# Side-chain recognition between a minibinder and an ASCH domain

The target was an ASCH domain-containing protein from a Chloroflexota bacterium, and the sequence used may represent a single domain of it. The binder was a helical minibinder of 81 residues.

Target sequence: MTSVTEGSMEKLVLAITAEHADALLDGTRAADHRTSPPAHLPAKAYLAVVGTGTVVGECVLGERSGRTKAGWTLPVTKARRYKRPRPVADFGLQKIPRSFRYV

Starting binder sequence: MSEKEKAKAFDKELKELVKEVKKIEGESLESYEKWHKILKKFAKLYRSSGLPYEALEERIDIFALALMEKGFYFDESELLQ

In silico complex, binder last:
Amino acid sequence: MTSVTEGSMEKLVLAITAEHADALLDGTRAADHRTSPPAHLPAKAYLAVVGTGTVVGECVLGERSGRTKAGWTLPVTKARRYKRPRPVADFGLQKIPRSFRYV
Amino acid sequence: MSEKEKAKAFDKELKELVKEVKKIEGESLESYEKWHKILKKFAKLYRSSGLPYEALEERIDIFALALMEKGFYFDESELLQ
């Protein structure tokens, strides 16, 4: 499988709705859909909730697992909810990105 | 056409595209395909606007927020396609 450790993995802030973030963090969903996937996967993803300016948890986004007419499906593993939401500024950004941004 | 007139025309079209985005419900492949088509309409509007990026940036954010609230996300590079 992969030899990449979490410490050497690329990191990105991922814009996401509260509903989708909750589903990933509680395990009812295991995938994310993007029209344009990040170029460097797998990556650690910080889940930044649209409209709040906060990061509520993290996960690992995997390589593309499926193609649709509207984009790509990215597997999600190792989802972990933070005890306290963190401002997106802790991750070096002034605002939540439109889709994602490497940090 | 003046920059103000171009912006007014852009905003008229933008409002219609936002309405189209909001009418689509669900998370089906069909819903995502419909949002993708609306994104392509916005991309054409963006490329043909004649406005400087400084005027367009906020408008991109307005459109992107409408899609993000539906759980559909795009990268700005898609506007050049």

The site on the target combined strand residues (Ala15, Ile16, His33, Arg34 and Phe100), the helical His20, and several loops. These loops presented hydroxyl groups at Thr17, Thr35, Ser36, Thr68 and Ser99, small nonpolar side chains at Val50 and Ala70, and positive charges at Arg29, Lys69, Lys95 and Arg98.

All structures and binding effects described here were inferred by computation, and none was observed experimentally. Each variant was made from the best design up to that point, called the current lead, and compared with it. Edits always refer to the binder.

1. Tyr73Ile replaced a loop tyrosine that rested against the target's Ala15, Ile16, Arg34 and Ser99. It also hydrogen-bonded to the backbone of Thr17 and, through its own backbone, to Thr35. The predicted effect on binding was negative, and the starting design remained the current lead. The variant could not be placed reliably on the target. A short, branched isoleucine probably could neither fill the ring's space nor replace its hydroxyl.

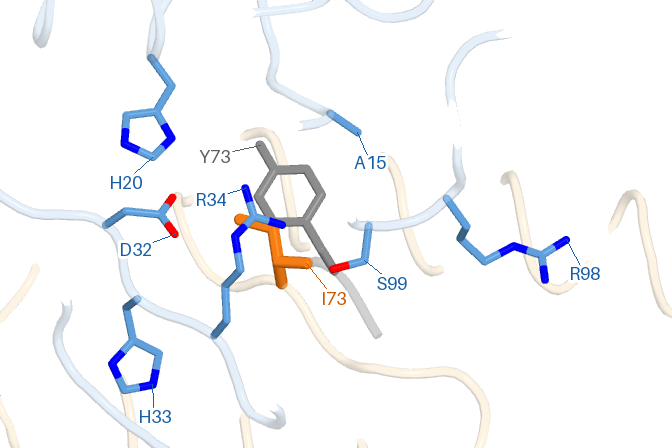
Tyr73Ile, with the old side chain in gray, the new one in orange, and target residues including Ala15, His20, Arg34 and Ser99 in blue. Each close-up shows one of several predicted models, with close polar atoms joined by dashes; the description keeps to bonds found in a majority of the models.

2. Glu57Val removed a negative charge from helix 3, where the glutamate only grazed the target's Arg98. When introduced into this binder, it had essentially no effect on predicted binding and was not kept. Valine grazed Arg98 just as lightly, suggesting that the nearby opposite charge had contributed little.

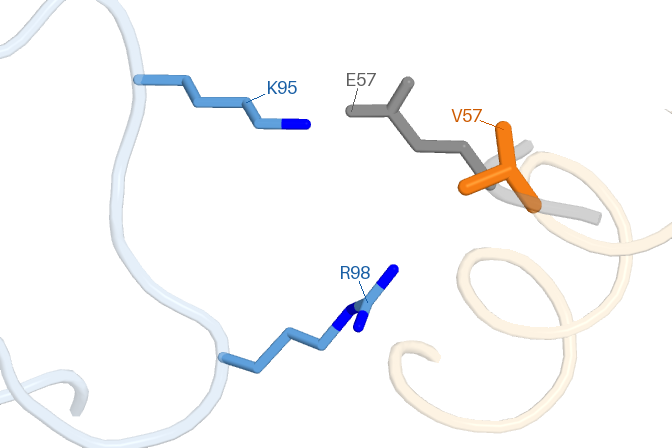
Glu57Val with the target's Lys95 and Arg98.

3. Leu65Phe enlarged a helix 3 residue that had marginal contact with the target's Val50. Binding was expected to be on par with the current lead's, so leucine stayed. The phenyl ring did settle against Val50, a chemically suitable nonpolar partner, but the fuller contact brought no evident benefit.

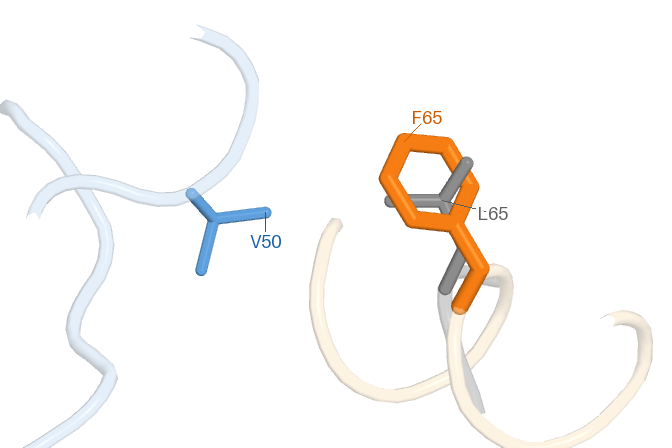
Leu65Phe with the target's Val50.

4. Asp61Arg reversed the charge of a helix 3 residue that formed salt bridges with the target's Lys95 and Arg98. The variant was predicted to bind more weakly than the current lead and was discarded. No dependable binding arrangement emerged. The likely cause was that a positive side chain now faced two positive partners, turning attraction into repulsion.

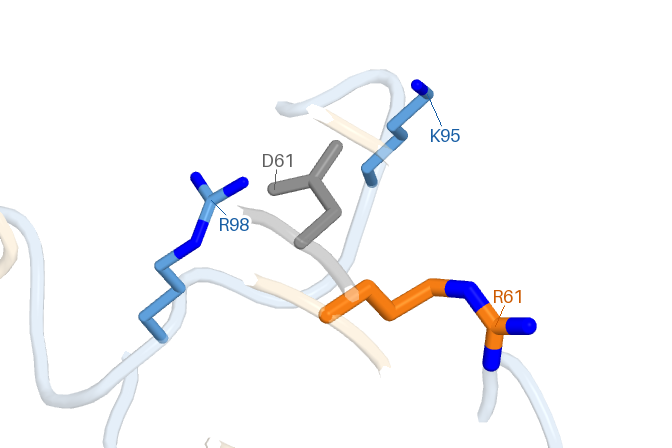
Asp61Arg with the target's Lys95 and Arg98.

5. Glu76Asp shortened an acidic side chain in helix 4 that formed a salt bridge with the target's Arg98. Computationally, the variant bound favorably compared with the current lead, and it took over that role. Aspartate kept the bridge, while the binder's Glu78 lost a hydrogen bond to the target's Thr35 and its packing against Ser36. The contacts did not explain the gain, although a shorter side chain may give up less freedom when it forms the same ion pair.

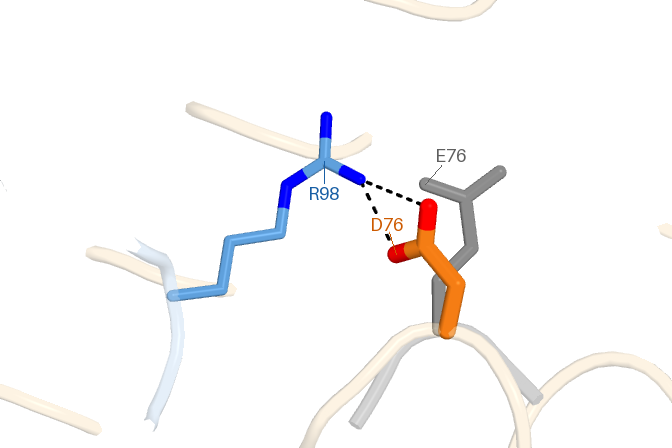
Glu76Asp with the target's Arg98.

6. Phe74Leu removed an aromatic ring from the loop between helices 3 and 4, where it brushed the target's Thr35, Arg98 and Ser99. Carrying this edit, the binder was predicted to attach less firmly, and phenylalanine was retained. Leucine no longer reached Thr35. Farther away, the binder's Leu29 left the target's Thr68 and its Tyr32 moved from His33 to Ala70, while its Asp75 and Glu78 gained contacts. The ring may have helped to shape the loop and seat the binder.

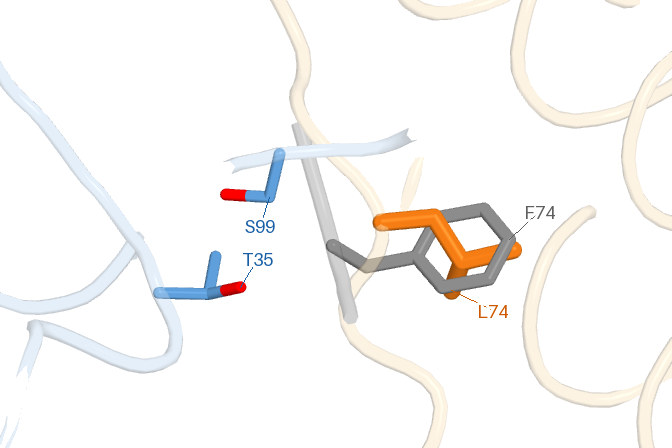
Phe74Leu with the target's Thr35 and Ser99.

7. Asp75Tyr put a large ring in place of a loop aspartate that lay at the fringe of the target's Ser36 and Phe100. The computed effect on binding was strongly negative, and the edit was dropped. The complex could not be modelled with confidence. Tyrosine may have been too bulky here, or unable to support the local backbone shape as aspartate often does just before a helix.

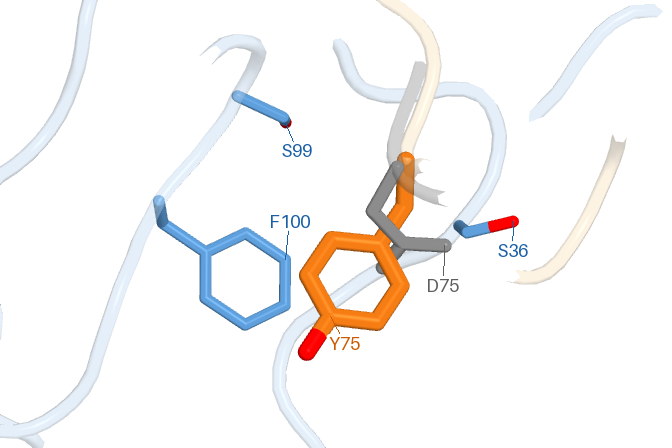
Asp75Tyr with the target's Ser36, Ser99 and Phe100.

8. Tyr53Glu introduced an acid into helix 3 at a position in faint contact with the target's Arg98. In this binder, the edit impaired predicted binding and was not adopted. The new glutamate found no lasting partner on the target, although the binder's Glu57 gained a salt bridge to Arg98 and its Asp76 lay closer against that arginine. Those gains did not account for the decline, which may have reflected the loss of the ring's support within the binder.

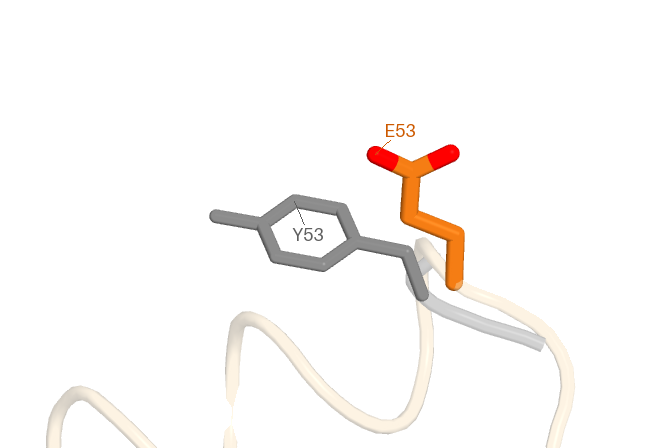
Tyr53Glu, with the old binder laid onto the new pose and no target residue close enough to be drawn.

9. Tyr73Gln substituted a flexible amide for the tyrosine lodged among the target's Ala15, Ile16, Arg34 and Ser99. Binding was expected to be far weaker than the current lead's, and the variant was set aside. Its position on the target was uncertain. Since neither nonpolar isoleucine nor polar glutamine could stand in for tyrosine, the site probably needed the size and flat shape of the ring.

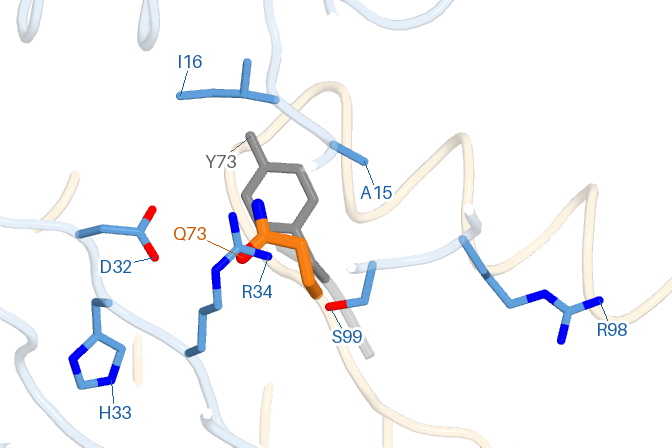
Tyr73Gln with target residues including Ala15, Ile16, Arg34 and Ser99.

10. Gly71Asn added a side chain to a loop position that skirted the target's Thr17 and His20. The prediction was for weaker binding than the current lead's, so glycine stayed. Asparagine lay against His20 and hydrogen-bonded to it, but the binder's Glu27 lost its own bond to that histidine, and its Asp61 lost the bridge to the target's Lys95. The new contact seemed to have come at the expense of established ones.

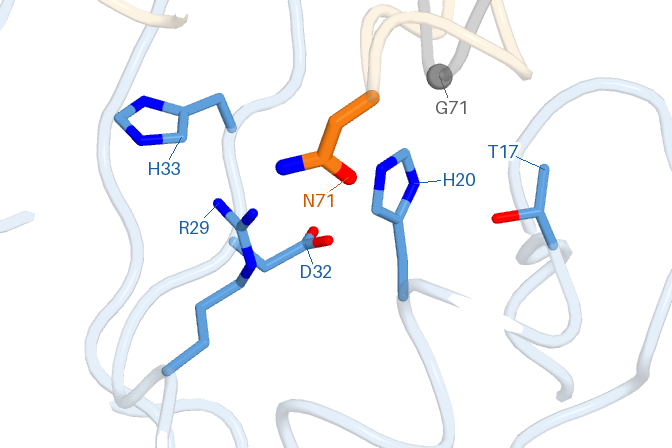
Gly71Asn with target residues including Thr17, His20 and Arg29.

11. Tyr73Thr + Asp75His altered both the tyrosine that reached the target's Ala15 and Ile16 and the aspartate near its Ser36 and Phe100. Computationally, this binder compared very unfavorably with the current lead, and neither edit was kept. No trustworthy model of the complex resulted. Loss of the tyrosine ring was a plausible cause given the earlier variants, but the histidine's share could not be separated.

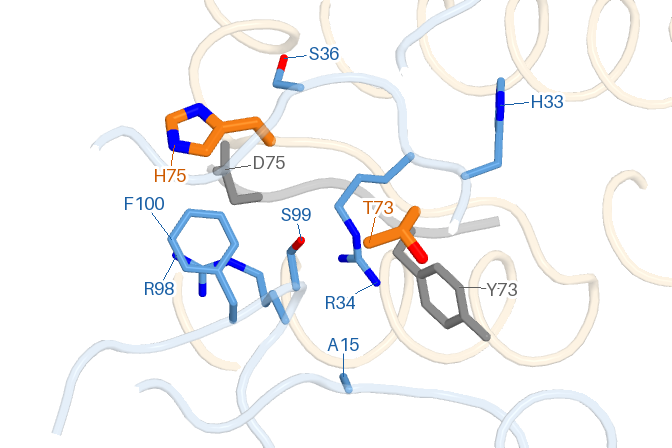
Tyr73Thr + Asp75His with target residues including Ala15, Arg34, Ser36 and Phe100.

12. Glu33Leu made a helix 2 position nonpolar where glutamate had leaned against the target's Lys69. With this edit, the binder was predicted to attach about as firmly as before, and the current lead stood. Leucine touched both Lys69 and Ala70, while the binder's Tyr32 lost contact with the target's His33. These changes may have offset each other, and the charge at position 33 appeared dispensable.

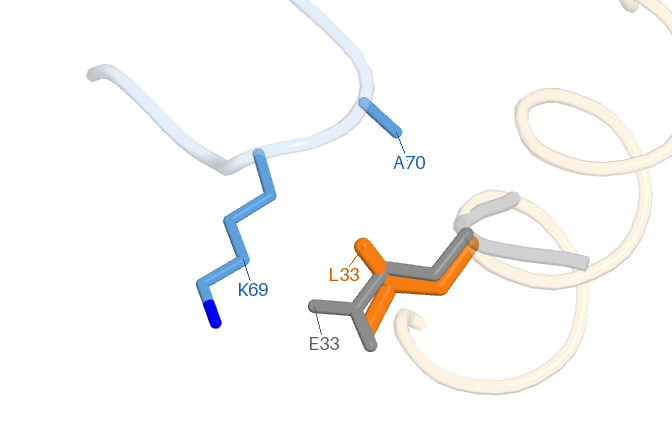
Glu33Leu with the target's Lys69 and Ala70.

13. Asp75Asn neutralized the loop aspartate beside the target's Ser36 and Phe100 with little change in size. The modelled effect on binding was neutral, and the edit was not carried forward. Asparagine rested against Phe100, the binder's Asp76 drew closer to the target's Arg98, and its Glu78 regained the hydrogen bond to Thr35. Taken with Asp75Tyr, this suggested that compact shape mattered more than charge at position 75.

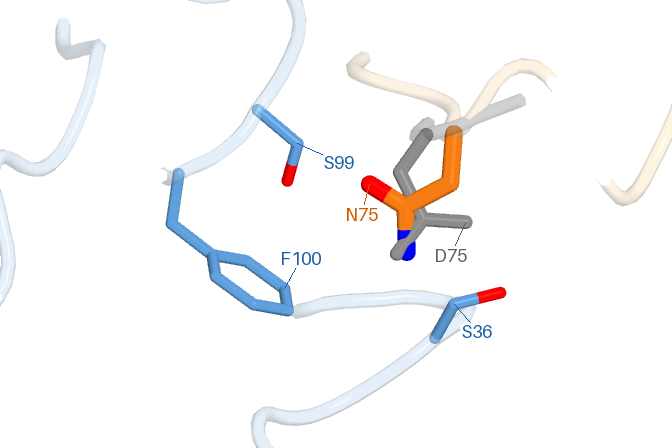
Asp75Asn with the target's Ser36, Ser99 and Phe100.

14. Gly71Pro + Asp75Ser changed two loop residues with only glancing contacts, the first with the target's Thr17 and His20, the second with Ser36 and Phe100. Introduced together, the edits severely impaired predicted binding and were abandoned. The binder had no well-defined placement. Proline excludes many backbone conformations open to glycine and could have distorted the approach to the binder's Tyr73, but neither edit was tested alone.

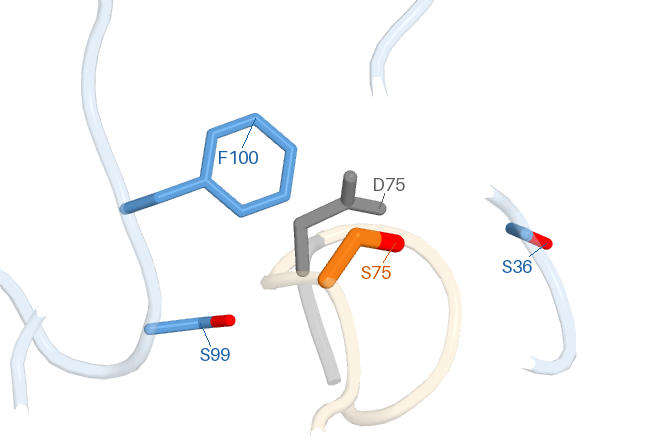
Asp75Ser with the target's Ser36, Ser99 and Phe100.

15. Glu57Val + Phe74Tyr combined edits at a helix 3 glutamate bordering the target's Lys95 and Arg98 and at the loop ring bordering Thr35, Arg98 and Ser99. Expected binding was level with the current lead's, and the pair was not adopted. Valine still grazed Arg98, and the new tyrosine lay against Thr35. The binder's Tyr73 gained contacts with the target's Thr17 and His20 but lost its Ser99 contact and its backbone bond to Thr35. As Glu57Val alone had been neutral, position 74 appeared to accept either ring.

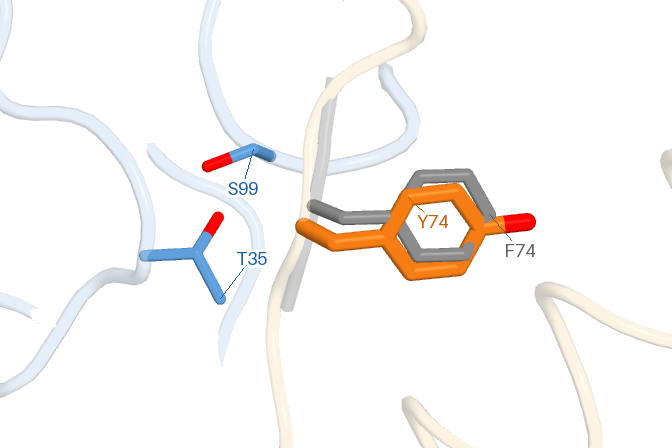
Phe74Tyr with the target's Thr35 and Ser99.

16. His36Phe replaced a helix 2 histidine that touched the target's Ala70 and hydrogen-bonded to the backbone of Lys69. The variant was predicted to show much stronger binding and became the current lead. Phenylalanine gave up the hydrogen bond but lay against both Thr35 and Ala70. The binder's Phe72 also reached Ala70, and its Tyr73 gained packing and a hydrogen bond with the target's His20. A nonpolar ring probably suited the methyl groups of Thr35 and Ala70 better than imidazole did, and may have steadied the adjacent binder loop.

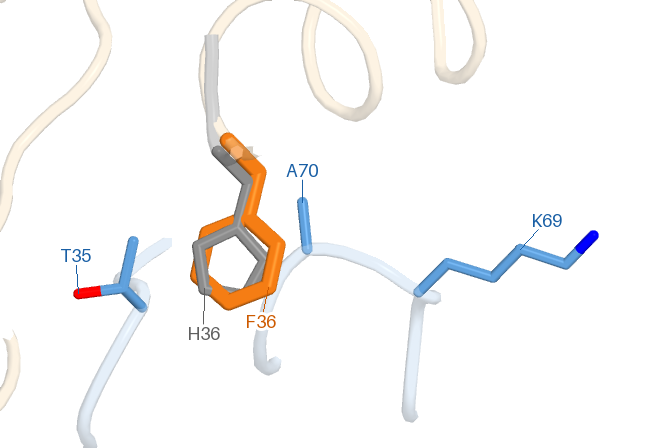
His36Phe with the target's Thr35, Lys69 and Ala70.

17. Ile60Glu + Phe72Gln made two hydrophobic residues polar. The helix 3 isoleucine had flanked the target's Arg98, and the loop phenylalanine had covered Thr35 and Ala70. In the computation, the variant bound far less favorably than the current lead and was rejected. Its orientation on the target could not be established. Loss of nonpolar packing was a likely reason, though the damage could not be assigned to either edit.

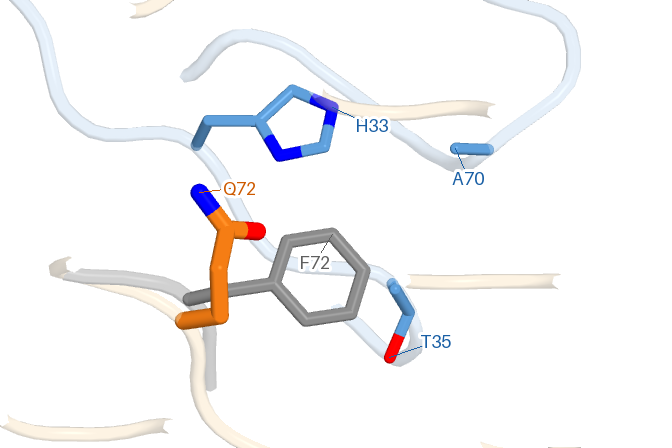
Phe72Gln with the target's His33, Thr35 and Ala70.

18. Glu27Asp + Tyr32Lys shortened a loop acid and replaced a helix 2 ring. The glutamate had hydrogen-bonded to the target's His20 and paired with Arg29, while lying near the like-charged Glu19. The tyrosine had rested on the target's His33. Carrying both edits, the binder was predicted to attach more firmly, and it became the current lead. Aspartate kept both polar interactions, nestled against His20 and no longer approached Glu19, while lysine maintained the His33 contact. Reduced repulsion was a plausible explanation, but neither edit could be credited individually.

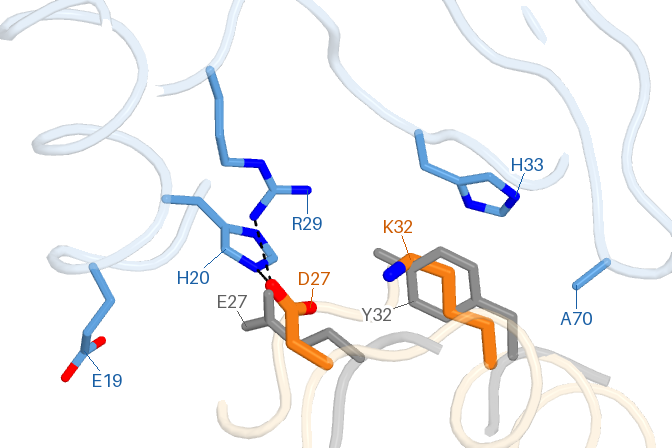
Glu27Asp + Tyr32Lys with the target's Glu19, His20, Arg29, His33 and Ala70.

19. Tyr73Phe + Phe74Ile removed the hydroxyl from the tyrosine, which now hydrogen-bonded to the target's His20 and Thr17 backbone, and the ring from its neighbor, which lay against Thr35. The predicted effect on binding was strongly negative, leaving the current lead in place. Phe73 kept much of the packing and reached the target's Val50, but lost the bonds to Thr17 and His20. Ile74 made only weak contacts. The binder's Asp27 also parted from His20, and its Tyr53 lost a hydrogen bond to the target's Arg98. The missing hydroxyl and the missing ring could both have contributed, especially as Phe74Leu alone had been unfavorable.

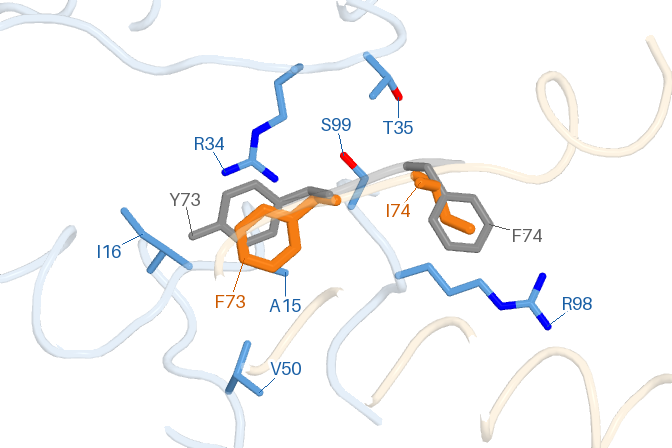
Tyr73Phe + Phe74Ile with target residues including Ala15, Ile16, Arg34, Thr35 and Val50.

The best design overall was variant 18, which carried Glu27Asp + Tyr32Lys + His36Phe + Glu76Asp. It was predicted to bind far better than the starting design, and its interface was modelled with confidence.

Final binder sequence: MSEKEKAKAFDKELKELVKEVKKIEGDSLESKEKWFKILKKFAKLYRSSGLPYEALEERIDIFALALMEKGFYFDDSELLQ

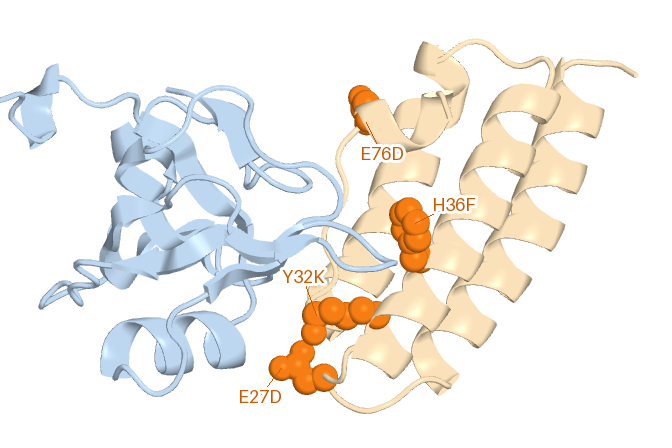
The final complex, with the target in pale blue, the binder in pale orange, and side chains that differ from the start as orange spheres.

The predictions favored a binder built around aromatic side chains. Tyr73 occupied the surface formed by the target's Ala15, Ile16, Arg34 and Ser99 and hydrogen-bonded to Thr17, His20 and Thr35, and every variant that replaced it fared worse. The binder's Phe36 and Phe72 covered the target's Thr35 and Ala70, with phenylalanine strongly preferred to histidine at position 36. Position 74 favored an aromatic ring, position 71 was best left as glycine, and position 75 accepted aspartate or asparagine.

Around this center, the predictions favored short acids facing the target's positive charges: Asp61 toward Lys95 and Arg98, Asp76 toward Arg98, and Asp27 toward Arg29 and His20, the last supported only together with Lys32. The binder's Ile60, Ala64 and Met68 supplied nonpolar contact along the target's Arg98, and Tyr53 was preferred to glutamate nearby. The changes to avoid were a positive charge at 61, a bulky ring at 75, loss of the rings at 73 or 74, and polar replacement of 60 and 72 together. Added contact at positions 33, 65 and 75 brought no predicted gain, and at 71 it came with a loss, so a new contact was best judged by what happened to the whole interface.